# Fitting a minibinder to a Pseudomonas fimbrial protein

A site made largely of β-strands poses two chemical problems at once. Its exposed backbone groups need hydrogen-bond partners, and its nonpolar side chains need cover from water. Here the site belonged to a fimbrial protein from Pseudomonas, and the binder was an 88-residue miniprotein. All structures and outcomes below were computed, and none came from an assay.

Target sequence: MSGVILAPAPCIVNGNNTLTVPFGSNLVAAQIDGVNYRKQVPYTVTCGPQPTNDMTIELQGGGASFDRALLMTSKSNLGIKFLVGGAAWSLNSPVNFTYPTLPQMEAVLVAKPGSTLAGGAFSASATIVISLR

Starting binder: DNNPNGPGKNGNEIVLTPRFRNRFAYLEYDPDDLTERQIRRIVRRLRREGRRDGYRVRLFDVVRDRRTGIITLILIFGQLDPDDDDDQ

Here is the predicted structure of the unmutated complex.
């Protein structure tokens, strides 16, 4: 054997920077319904030479207590639904794509059915994980 | 200076942290050193050693350079999952 082991990271996700998706300061609790507060999530992926462009994308994080497919927030009755390519997308569930065509990602606020949301701001965090298949 | 993205300053927001999961390795062999059976044996050994050391090893491709005849095994390294037992 005359081989050499090399282990570079061929892709850079969002320039190695966090991505912030703001929803603004004037949210109306009665309008948080999984439709009204919907935002694009403009992430980027830049890859150098690699043996395949067949990849997966996954959002990893803590699930909301009332619906584990949703990302939990600092408000126990508020979750975040994600969409990938316009389709509902569960947290911690990888989806296939082929670089360089990135799937469209969107986020929308969802209130626990039958609940009253307390006033004040929310916060939420998750990890965008890009992998080779 | 003030960090505008500090804790509590930019409420009503989602903060997403990026991560790329996989690592690569390239193992090169001279053309006289390697049959298909030997490649399978090498990969099985690397998979066993990887599991022992806490990582998953997958053979992604075997490439022969047309000009030199050098054989390159392209390996992908990942984290072992509890249900991950793929050894193909």
């Amino acid at each position: 054997m005359s081989g050499v082991i090399l282990a570079p990271a061929p892709c850079i996700v969002n320039g190695n920077n966090t991505l912030t998706v703001p929803f603004g300061s004037n949210l109306v609790a009665a309008q948080i319904d999984g439709v009204n507060y919907r935002k694009q999530v403009p992430y980027t992926v830049t890859c150098g030479p690699q043996p395949t462009n067949d990849m997966t994308i996954e959002l990893q994080g803590g699930g909301a207590s009332f619906d584990r497919a949703l990302l939990m927030t600092s408000k126990s009755n508020l979750g975040i639904k994600f969409l990938v390519g316009g389709a509902a997308w569960s947290l911690n569930s990888p989806v296939n794509f082929t670089y360089p065509t990135l799937p469209q990602m969107e986020a929308v606020l969802v209130a626990k059915p039958g609940s009253t949301l307390a006033g004040g701001a929310f916060s939420a965090s998750a990890t965008i994980v890009i992998s080779l298949r | 200076d003030n960090n505008p993205n500090g804790p509590g300053k930019n409420g009503n927001e989602i903060v997403l942290t990026p991560r790329f999961r996989n690592r690569f390795a390239y193992l090169e062999y001279d053309p006289d050193d390697l049959t298909e059976r030997q490649i399978r044996r090498i990969v099985r050994r690397l998979r066993r050693e990887g599991r022992r050391d806490g990582y998953r090893v997958r053979l992604f491709d075997v490439v022969r350079d047309r000009r030199t005849g050098i054989i390159t095994l392209i390996l992908i390294f990942g984290q072992l999952d509890p249900d991950d037992d793929d050894d193909q």

Each round made several mutations in the parent sequence, meaning the best design up to that point, and ranked the variant against it. Mutated residues always belong to the binder.

## The second strand and the entrance to the first

Round 1 changed Arg23 to Val, Glu28 to Tyr and Phe60 to Leu. In the binder's second strand, Arg23 had no steady contact and Glu28 made backbone hydrogen bonds with target Ser2 and Gly3. Phe60, in the third strand, touched target Pro51. Compared with the parent sequence, the variant showed essentially no change in predicted affinity and was set aside. Tyr28 added packing against target Gly3 and Ile5 to no evident benefit, and Leu60 still reached target Pro51.

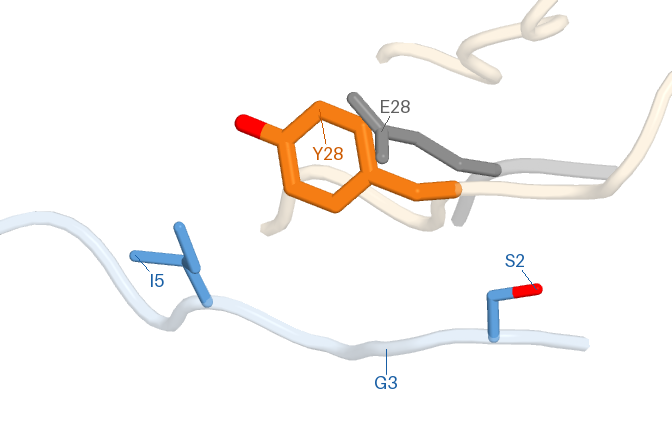
Glu28 to Tyr beside target Ser2, Gly3 and Ile5, with the old side chain gray, the new one orange and target residues blue. Only one of the repeated predictions is pictured each time, with dashes for its possible hydrogen bonds; the description keeps to bonds found in a majority of the models.

Round 2 changed Asn12 to Gly, Glu13 to His and Ile76 to Val. Asn12, in the loop entering the first strand, hydrogen-bonded to target Phe23, Gly24 and Phe122. Glu13 touched target Thr20, and fourth-strand Ile76 touched target Leu132. The modelled hold was neither firmer nor looser, so the parent stayed. Gly12 and Val76 gave up packing while His13 gained contacts with target Phe122 and Ser123, changes that may have offset one another.

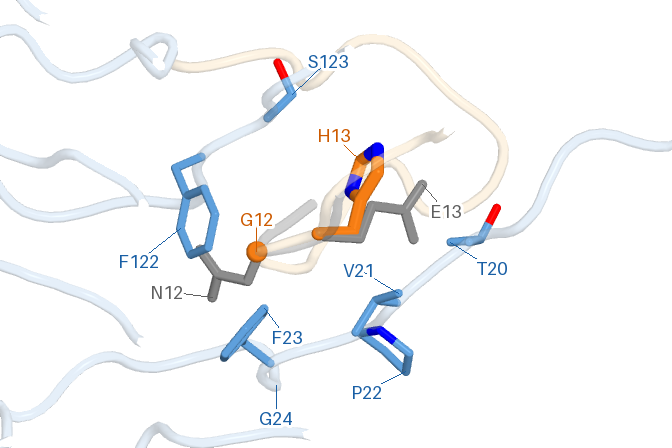
Asn12 to Gly and Glu13 to His near target Thr20, Phe23, Gly24, Phe122 and Ser123.

Round 3 changed Phe24 to Val and Leu46 to Tyr. Second-strand Phe24 bonded to the backbone of target Ala7 and lay against target Pro10 and Leu132, while Leu46, in the helix, had no steady contact. The pair seemed to help predicted binding greatly, and the variant became the parent sequence. Val24 lost the backbone bond and sat against target Pro10 and Pro51, and binder Arg23 now reached target Ala9. A compact, strand-favoring valine may have fitted better, although Tyr46 could have contributed without touching the target.

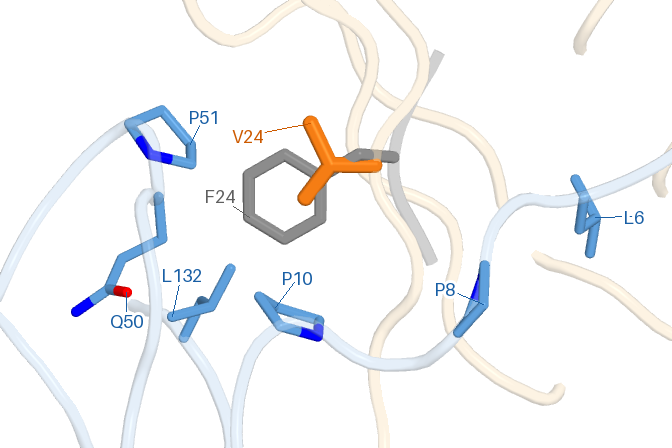
Phe24 to Val among target Pro10, Gln50, Pro51 and Leu132.

## The entry loop and the adjoining strand

Round 4 changed Asp1, Asn12 and Asp84 each to Glu. The aspartates, near the chain ends, had no lasting contacts, whereas Asn12 supplemented its hydrogen bonds by touching target Leu27, Ala121 and Phe122. The prediction amounted to a gain for binding, and all three mutations were carried forward. Glu12 kept the backbone pairing and met target Ser25, but lost the side-chain hydrogen bonds and the contact with target Leu27. These contacts did not explain the gain.

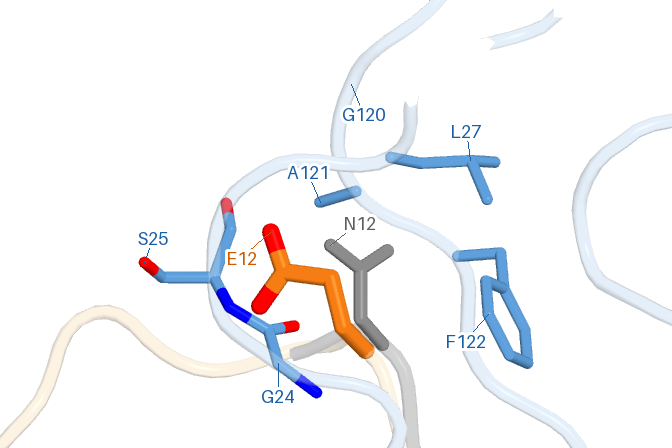
Asn12 to Glu beside target Gly24, Ser25, Leu27, Ala121 and Phe122.

Round 5 changed Glu13 to Tyr, Val15 to Phe and Leu27 to Arg. Glu13 rested on target Thr20, Val15 paired through its backbone with target Ala124 and Ala126, and binder Leu27 touched target Val4. The variant was expected to keep about the parent's affinity and was not adopted. Tyr13 reached target Pro22, and Phe15 covered target Thr18 and Thr20. Arg27 made no steady contact, however, and packing lost elsewhere may have cancelled any benefit.

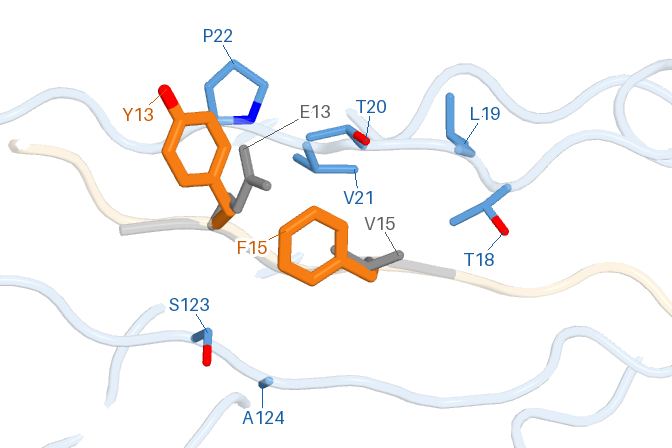
Glu13 to Tyr and Val15 to Phe along target Thr18, Thr20, Pro22 and Ala124.

Round 6 changed Glu12 back to Asn, Phe77 to Tyr and Gly78 to Arg. Glu12 lay against target Gly24, Ser25, Ala121 and Phe122. In the fourth strand, Phe77 touched target Met1 and Leu6, and Gly78 had no partner. The computed estimate was that these mutations strengthened binding, and they entered the parent sequence. Asn12 regained its bonds to the backbone of target Gly24 and Phe122, plausibly because an amide can donate hydrogen bonds and a carboxylate cannot. Tyr77 and Arg78 made no steady contacts. Since opposite changes at position 12 had both accompanied gains, asparagine alone could not be credited.

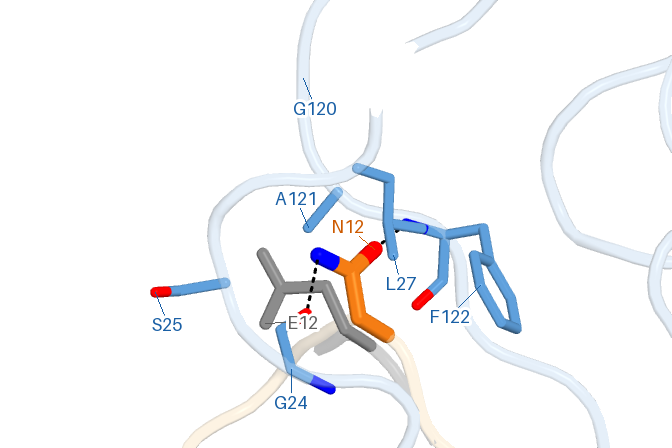
Glu12 to Asn beside target Gly24, Leu27, Ala121 and Phe122.

Round 7 changed Asn12 to Tyr, Glu13 to Ser and Asn22 to Lys. Asn12 held the bonds just described, Glu13 touched target Thr20, and second-strand Asn22 bonded to the backbone of target Leu132. Relative to the parent, the variant showed a loss of predicted affinity and was dropped. Tyr12 covered more surface but lacked asparagine's side-chain bonds, Ser13 left target Thr20, and Lys22 kept the old contacts. Either loss may have mattered, though Glu12 had lacked the same bonds in a favorable round.

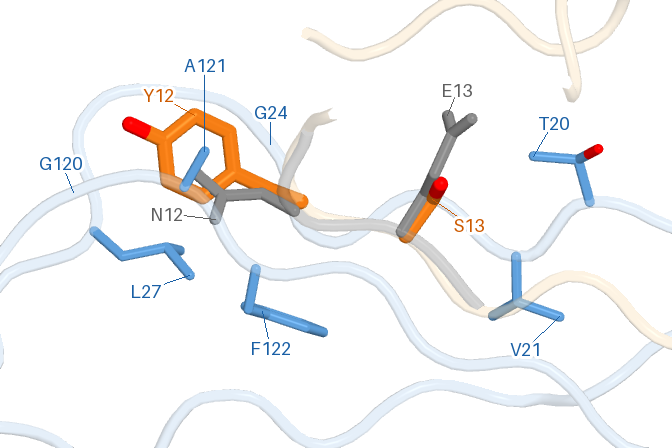
Asn12 to Tyr and Glu13 to Ser near target Thr20, Gly24, Leu27 and Phe122.

## The junction of the first and second strands

Round 8 changed Arg21 to Leu and Ala25 to Pro. Arg21, linking the strands, touched target Val129 and paired with target Ile130, while Ala25 had no steady contact. The modelled hold was far looser than the parent's, and the variant was discarded. Leu21 preserved both contacts, Pro25 only grazed target Ile5 to Ala7, and binder Arg19 and Arg23 lost packing. Proline lacks a backbone NH and may have distorted the second strand, but its effect was not isolated.

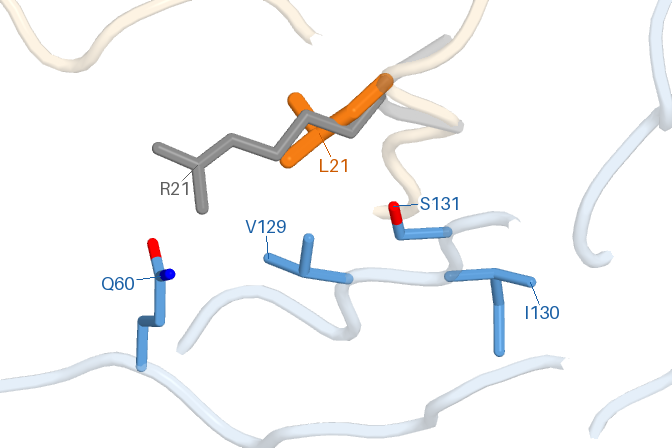
Arg21 to Leu beside target Gln60, Val129, Ile130 and Ser131.

Round 9 changed Val15 to Arg and Val24 to Tyr. Val15 made only backbone bonds, and Val24 sat against target Pro10 and Pro51. The pair appeared to hurt predicted binding, so the parent stood. Arg15 touched target Thr18, and Tyr24 kept both proline contacts while bonding to the backbone of target Ala7 and Pro49. The added contacts offered no explanation for the decline.

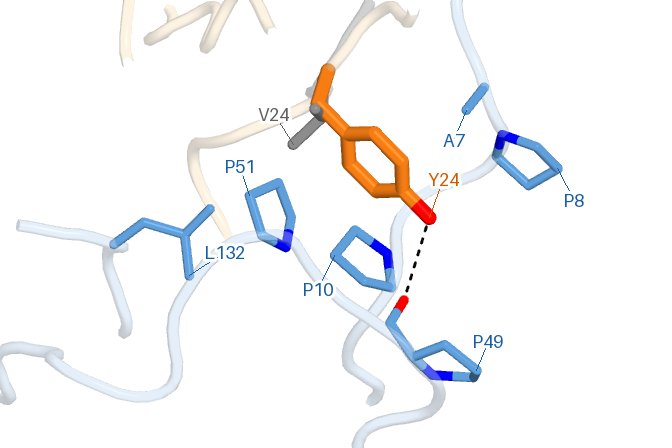
Val24 to Tyr among target Ala7, Pro10, Pro49 and Pro51.

Round 10 changed Phe20 to Ile and Arg23 to Lys. Phe20, ending the first strand, nestled among target Pro10, Cys11, Met55, Ile130 and Leu132, and Arg23 touched target Ala9. The prediction read as a loss for binding, and neither mutation was kept. Ile20 reached only target Cys11, Val13 and Ile130, and Lys23 made glancing contacts. The smaller side chain probably filled this nonpolar pocket less well, a cost that new second-strand backbone bonds apparently did not repay.

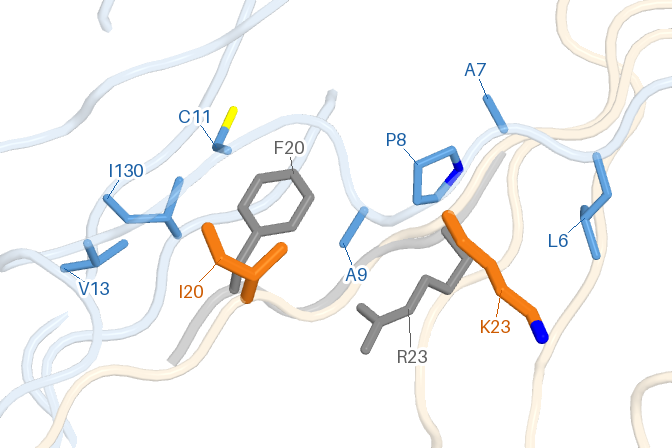
Phe20 to Ile and Arg23 to Lys near target Ala9, Cys11, Val13 and Ile130.

Round 11 changed Asn22 to Met, Phe60 to Thr and Tyr77 to Val. Asn22 bonded to target Leu132, Phe60 covered target Pro51 and Thr52, and Tyr77 had no steady contact. The variant was expected to lose a great deal of affinity and was rejected. Met22 touched target Ser131 and Leu132 without the hydrogen bond, and neither Thr60 nor Val77 engaged the target. The missing bond, the lost aromatic cover or a disturbed binder fold could each have contributed.

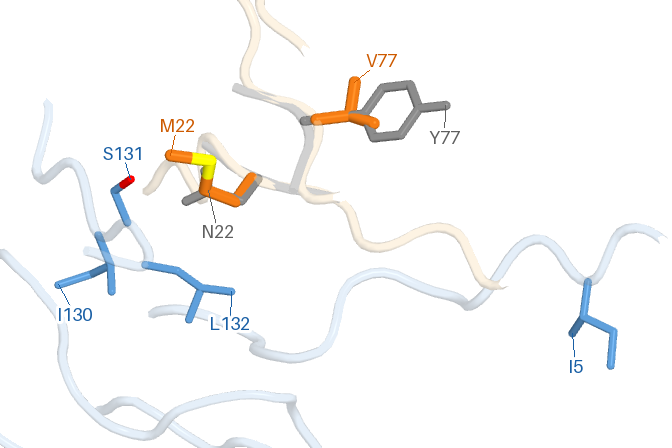
Asn22 to Met and Tyr77 to Val with target Ile5, Ile130, Ser131 and Leu132.

Round 12 changed Glu13 to Leu and Val24 to Met. Glu13 touched target Thr20, and Val24 touched target Pro10 and Pro51. By the computed estimate binding was about unchanged, and the parent remained. Leu13 shifted to target Pro22, while Met24 kept both prolines and added target Leu132 and a backbone bond with target Ala7. Both positions seemed able to accept other nonpolar side chains.

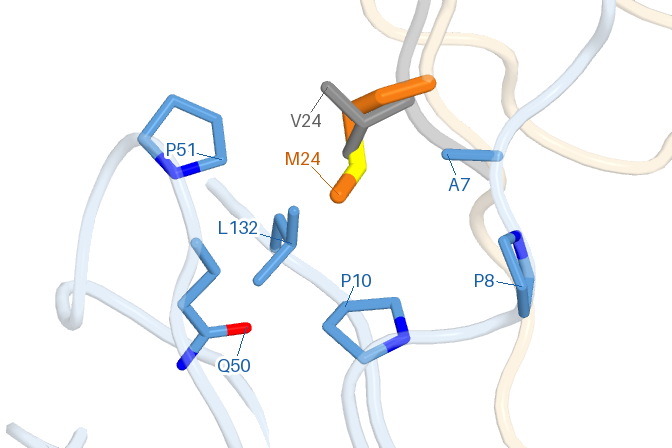
Val24 to Met among target Ala7, Pro10, Pro51 and Leu132.

## The nonpolar face of the first strand and its neighbors

Round 13 changed Ile14 to Leu, Tyr26 to Phe and Tyr55 to Asn. Ile14 lay among target Phe23, Ile80, Phe82 and Ala124, Tyr26 brushed target Gln50 and Pro51, and third-strand Tyr55 had no steady contact. Compared with the parent, the variant showed lower predicted affinity and was not kept. Leu14 exchanged target Phe23 for Val21, Phe26 skimmed target Val4 and Ile5, and Asn55 stayed clear. Side-chain shape at position 14 may have mattered, as may the loss of either tyrosine.

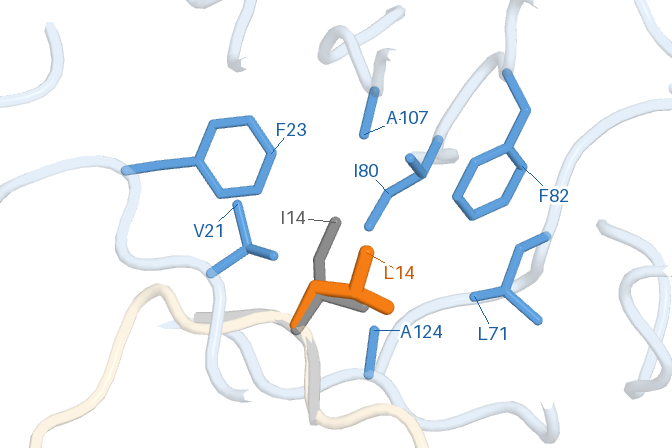
Ile14 to Leu among target Val21, Phe23, Ile80, Phe82 and Ala124.

Round 14 changed Asn2 to Tyr, Ile14 to Ala and Phe20 to Ala. Asn2 had no partner, whereas Ile14 and Phe20 occupied the pockets around target Phe82 and Ile130, respectively. The modelled hold was looser, and the parent was retained. Tyr2 made no steady contact, Ala14 kept only its backbone pairing, and Ala20 touched only target Ile130. Methyl groups probably left both pockets underfilled.

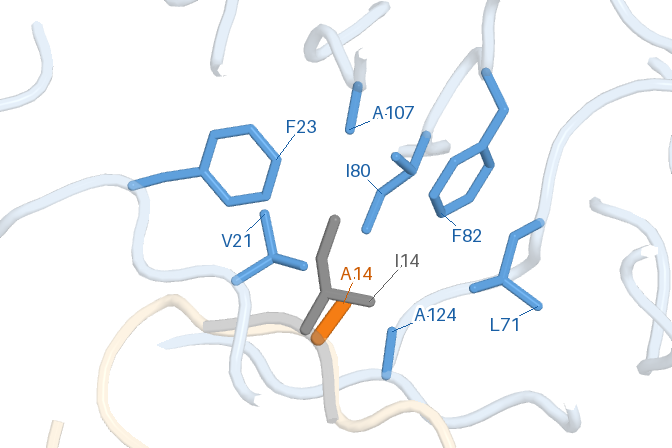
Ile14 to Ala among target Val21, Phe23, Ile80, Phe82 and Ala124.

Round 15 changed Phe20 to Leu, Asn22 to Asp and Val24 to Pro. Phe20 filled its pocket, Asn22 bonded to target Leu132, and Val24 met target Pro10 and Pro51. The set seemed to hurt predicted binding and was dropped. Asp22 and Pro24 kept their predecessors' contacts, but Leu20 lost target Pro10, Met55 and Leu132 while gaining Ala9. Loss of the ring was again a plausible cause, alongside the new charge and the proline.

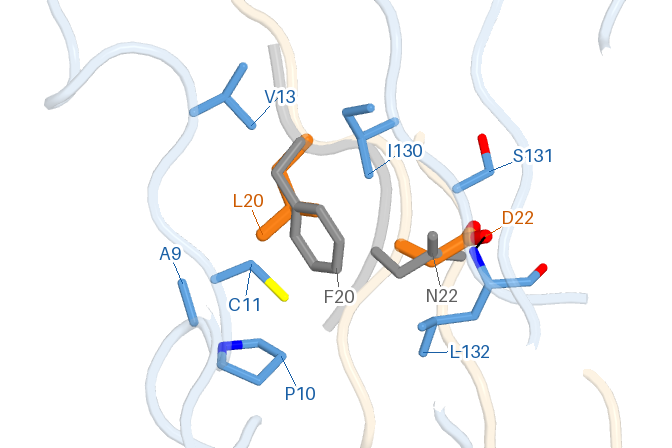
Phe20 to Leu and Asn22 to Asp near target Ala9, Cys11, Ile130 and Leu132.

Round 16 changed Val15 to Ile, Val24 to Tyr and Phe60 to His. Val15 made backbone bonds, and Val24 and Phe60 shared target Pro51. The prediction was neutral for binding, leaving the parent in place. Ile15 touched target Thr18, Tyr24 hydrogen-bonded to target Gln50 and Thr52, and His60 retained only target Thr52. Because Tyr24 was tolerated here, Arg15 became the likelier liability in round 9, though the comparison was imperfect.

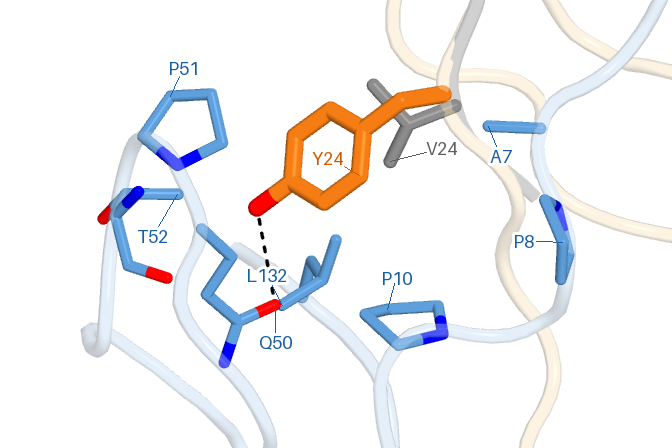
Val24 to Tyr among target Pro10, Gln50, Pro51, Thr52 and Leu132.

Round 17 changed Asn12 to His, Glu13 to Gln and Leu16 to Gln. Asn12 bonded to target Phe23, Gly24 and Phe122, Glu13 touched target Thr20, and Leu16 lay among target Leu19, Ala126 and Ile128. The variant was expected to lose affinity and was set aside. His12 lost some hydrogen bonding, Gln13 stayed on target Thr20, and Gln16 sat among target Leu19, Leu59 and Ile128. Placing a polar amide in these nonpolar surroundings probably carried a desolvation cost.

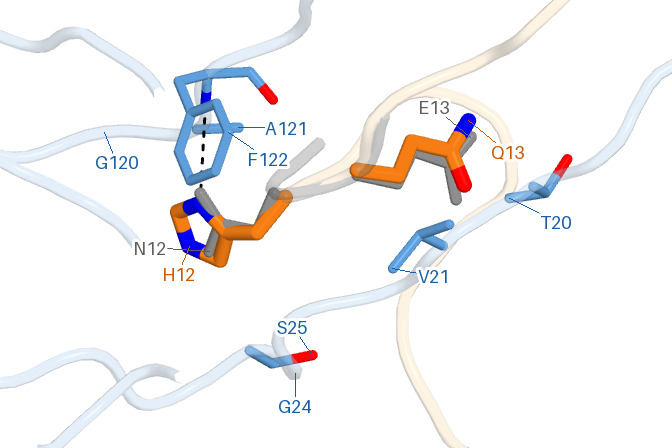
Asn12 to His and Glu13 to Gln near target Thr20, Gly24, Ser25 and Phe122.

## The whole interface

The best design was the round 6 variant, whose predicted binding ranked far above the start and whose interface was modelled with confidence. It carried Asp1 to Glu, Phe24 to Val, Leu46 to Tyr, Phe77 to Tyr, Gly78 to Arg and Asp84 to Glu.

Final binder: ENNPNGPGKNGNEIVLTPRFRNRVAYLEYDPDDLTERQIRRIVRRYRREGRRDGYRVRLFDVVRDRRTGIITLILIYRQLDPDEDDDQ

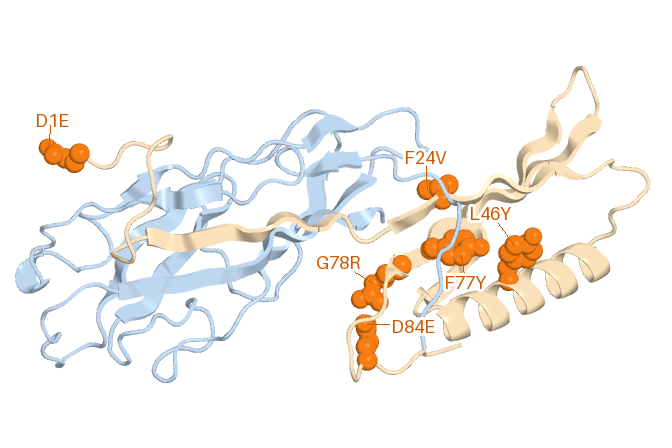
The final complex, with the target pale blue, the binder pale orange and side chains that differ from the start as orange spheres.

The predictions favored a binder whose residues 12 to 21 paired with target backbone on both sides, along Leu19 to Phe23 and Phe122 to Ile130. On that scaffold they favored substantial nonpolar side chains: branched Ile14, aliphatic Leu16 and aromatic Phe20. Binder Asn12 and Asn22 supplied hydrogen bonds at either end, and Val24 and Phe60 covered the patch around target Pro51. Binder positions 13 and 24 tolerated several substitutions, and position 15 accepted larger nonpolar residues.

The predictions argued against shrinking or reshaping binder residues 14 and 20, making 16 polar, charging 15, putting proline in the second strand, or removing the bond at 22 together with the ring at 60. Extra contacts alone did not reliably improve a variant. Because every round combined mutations, each of these preferences remained an inference.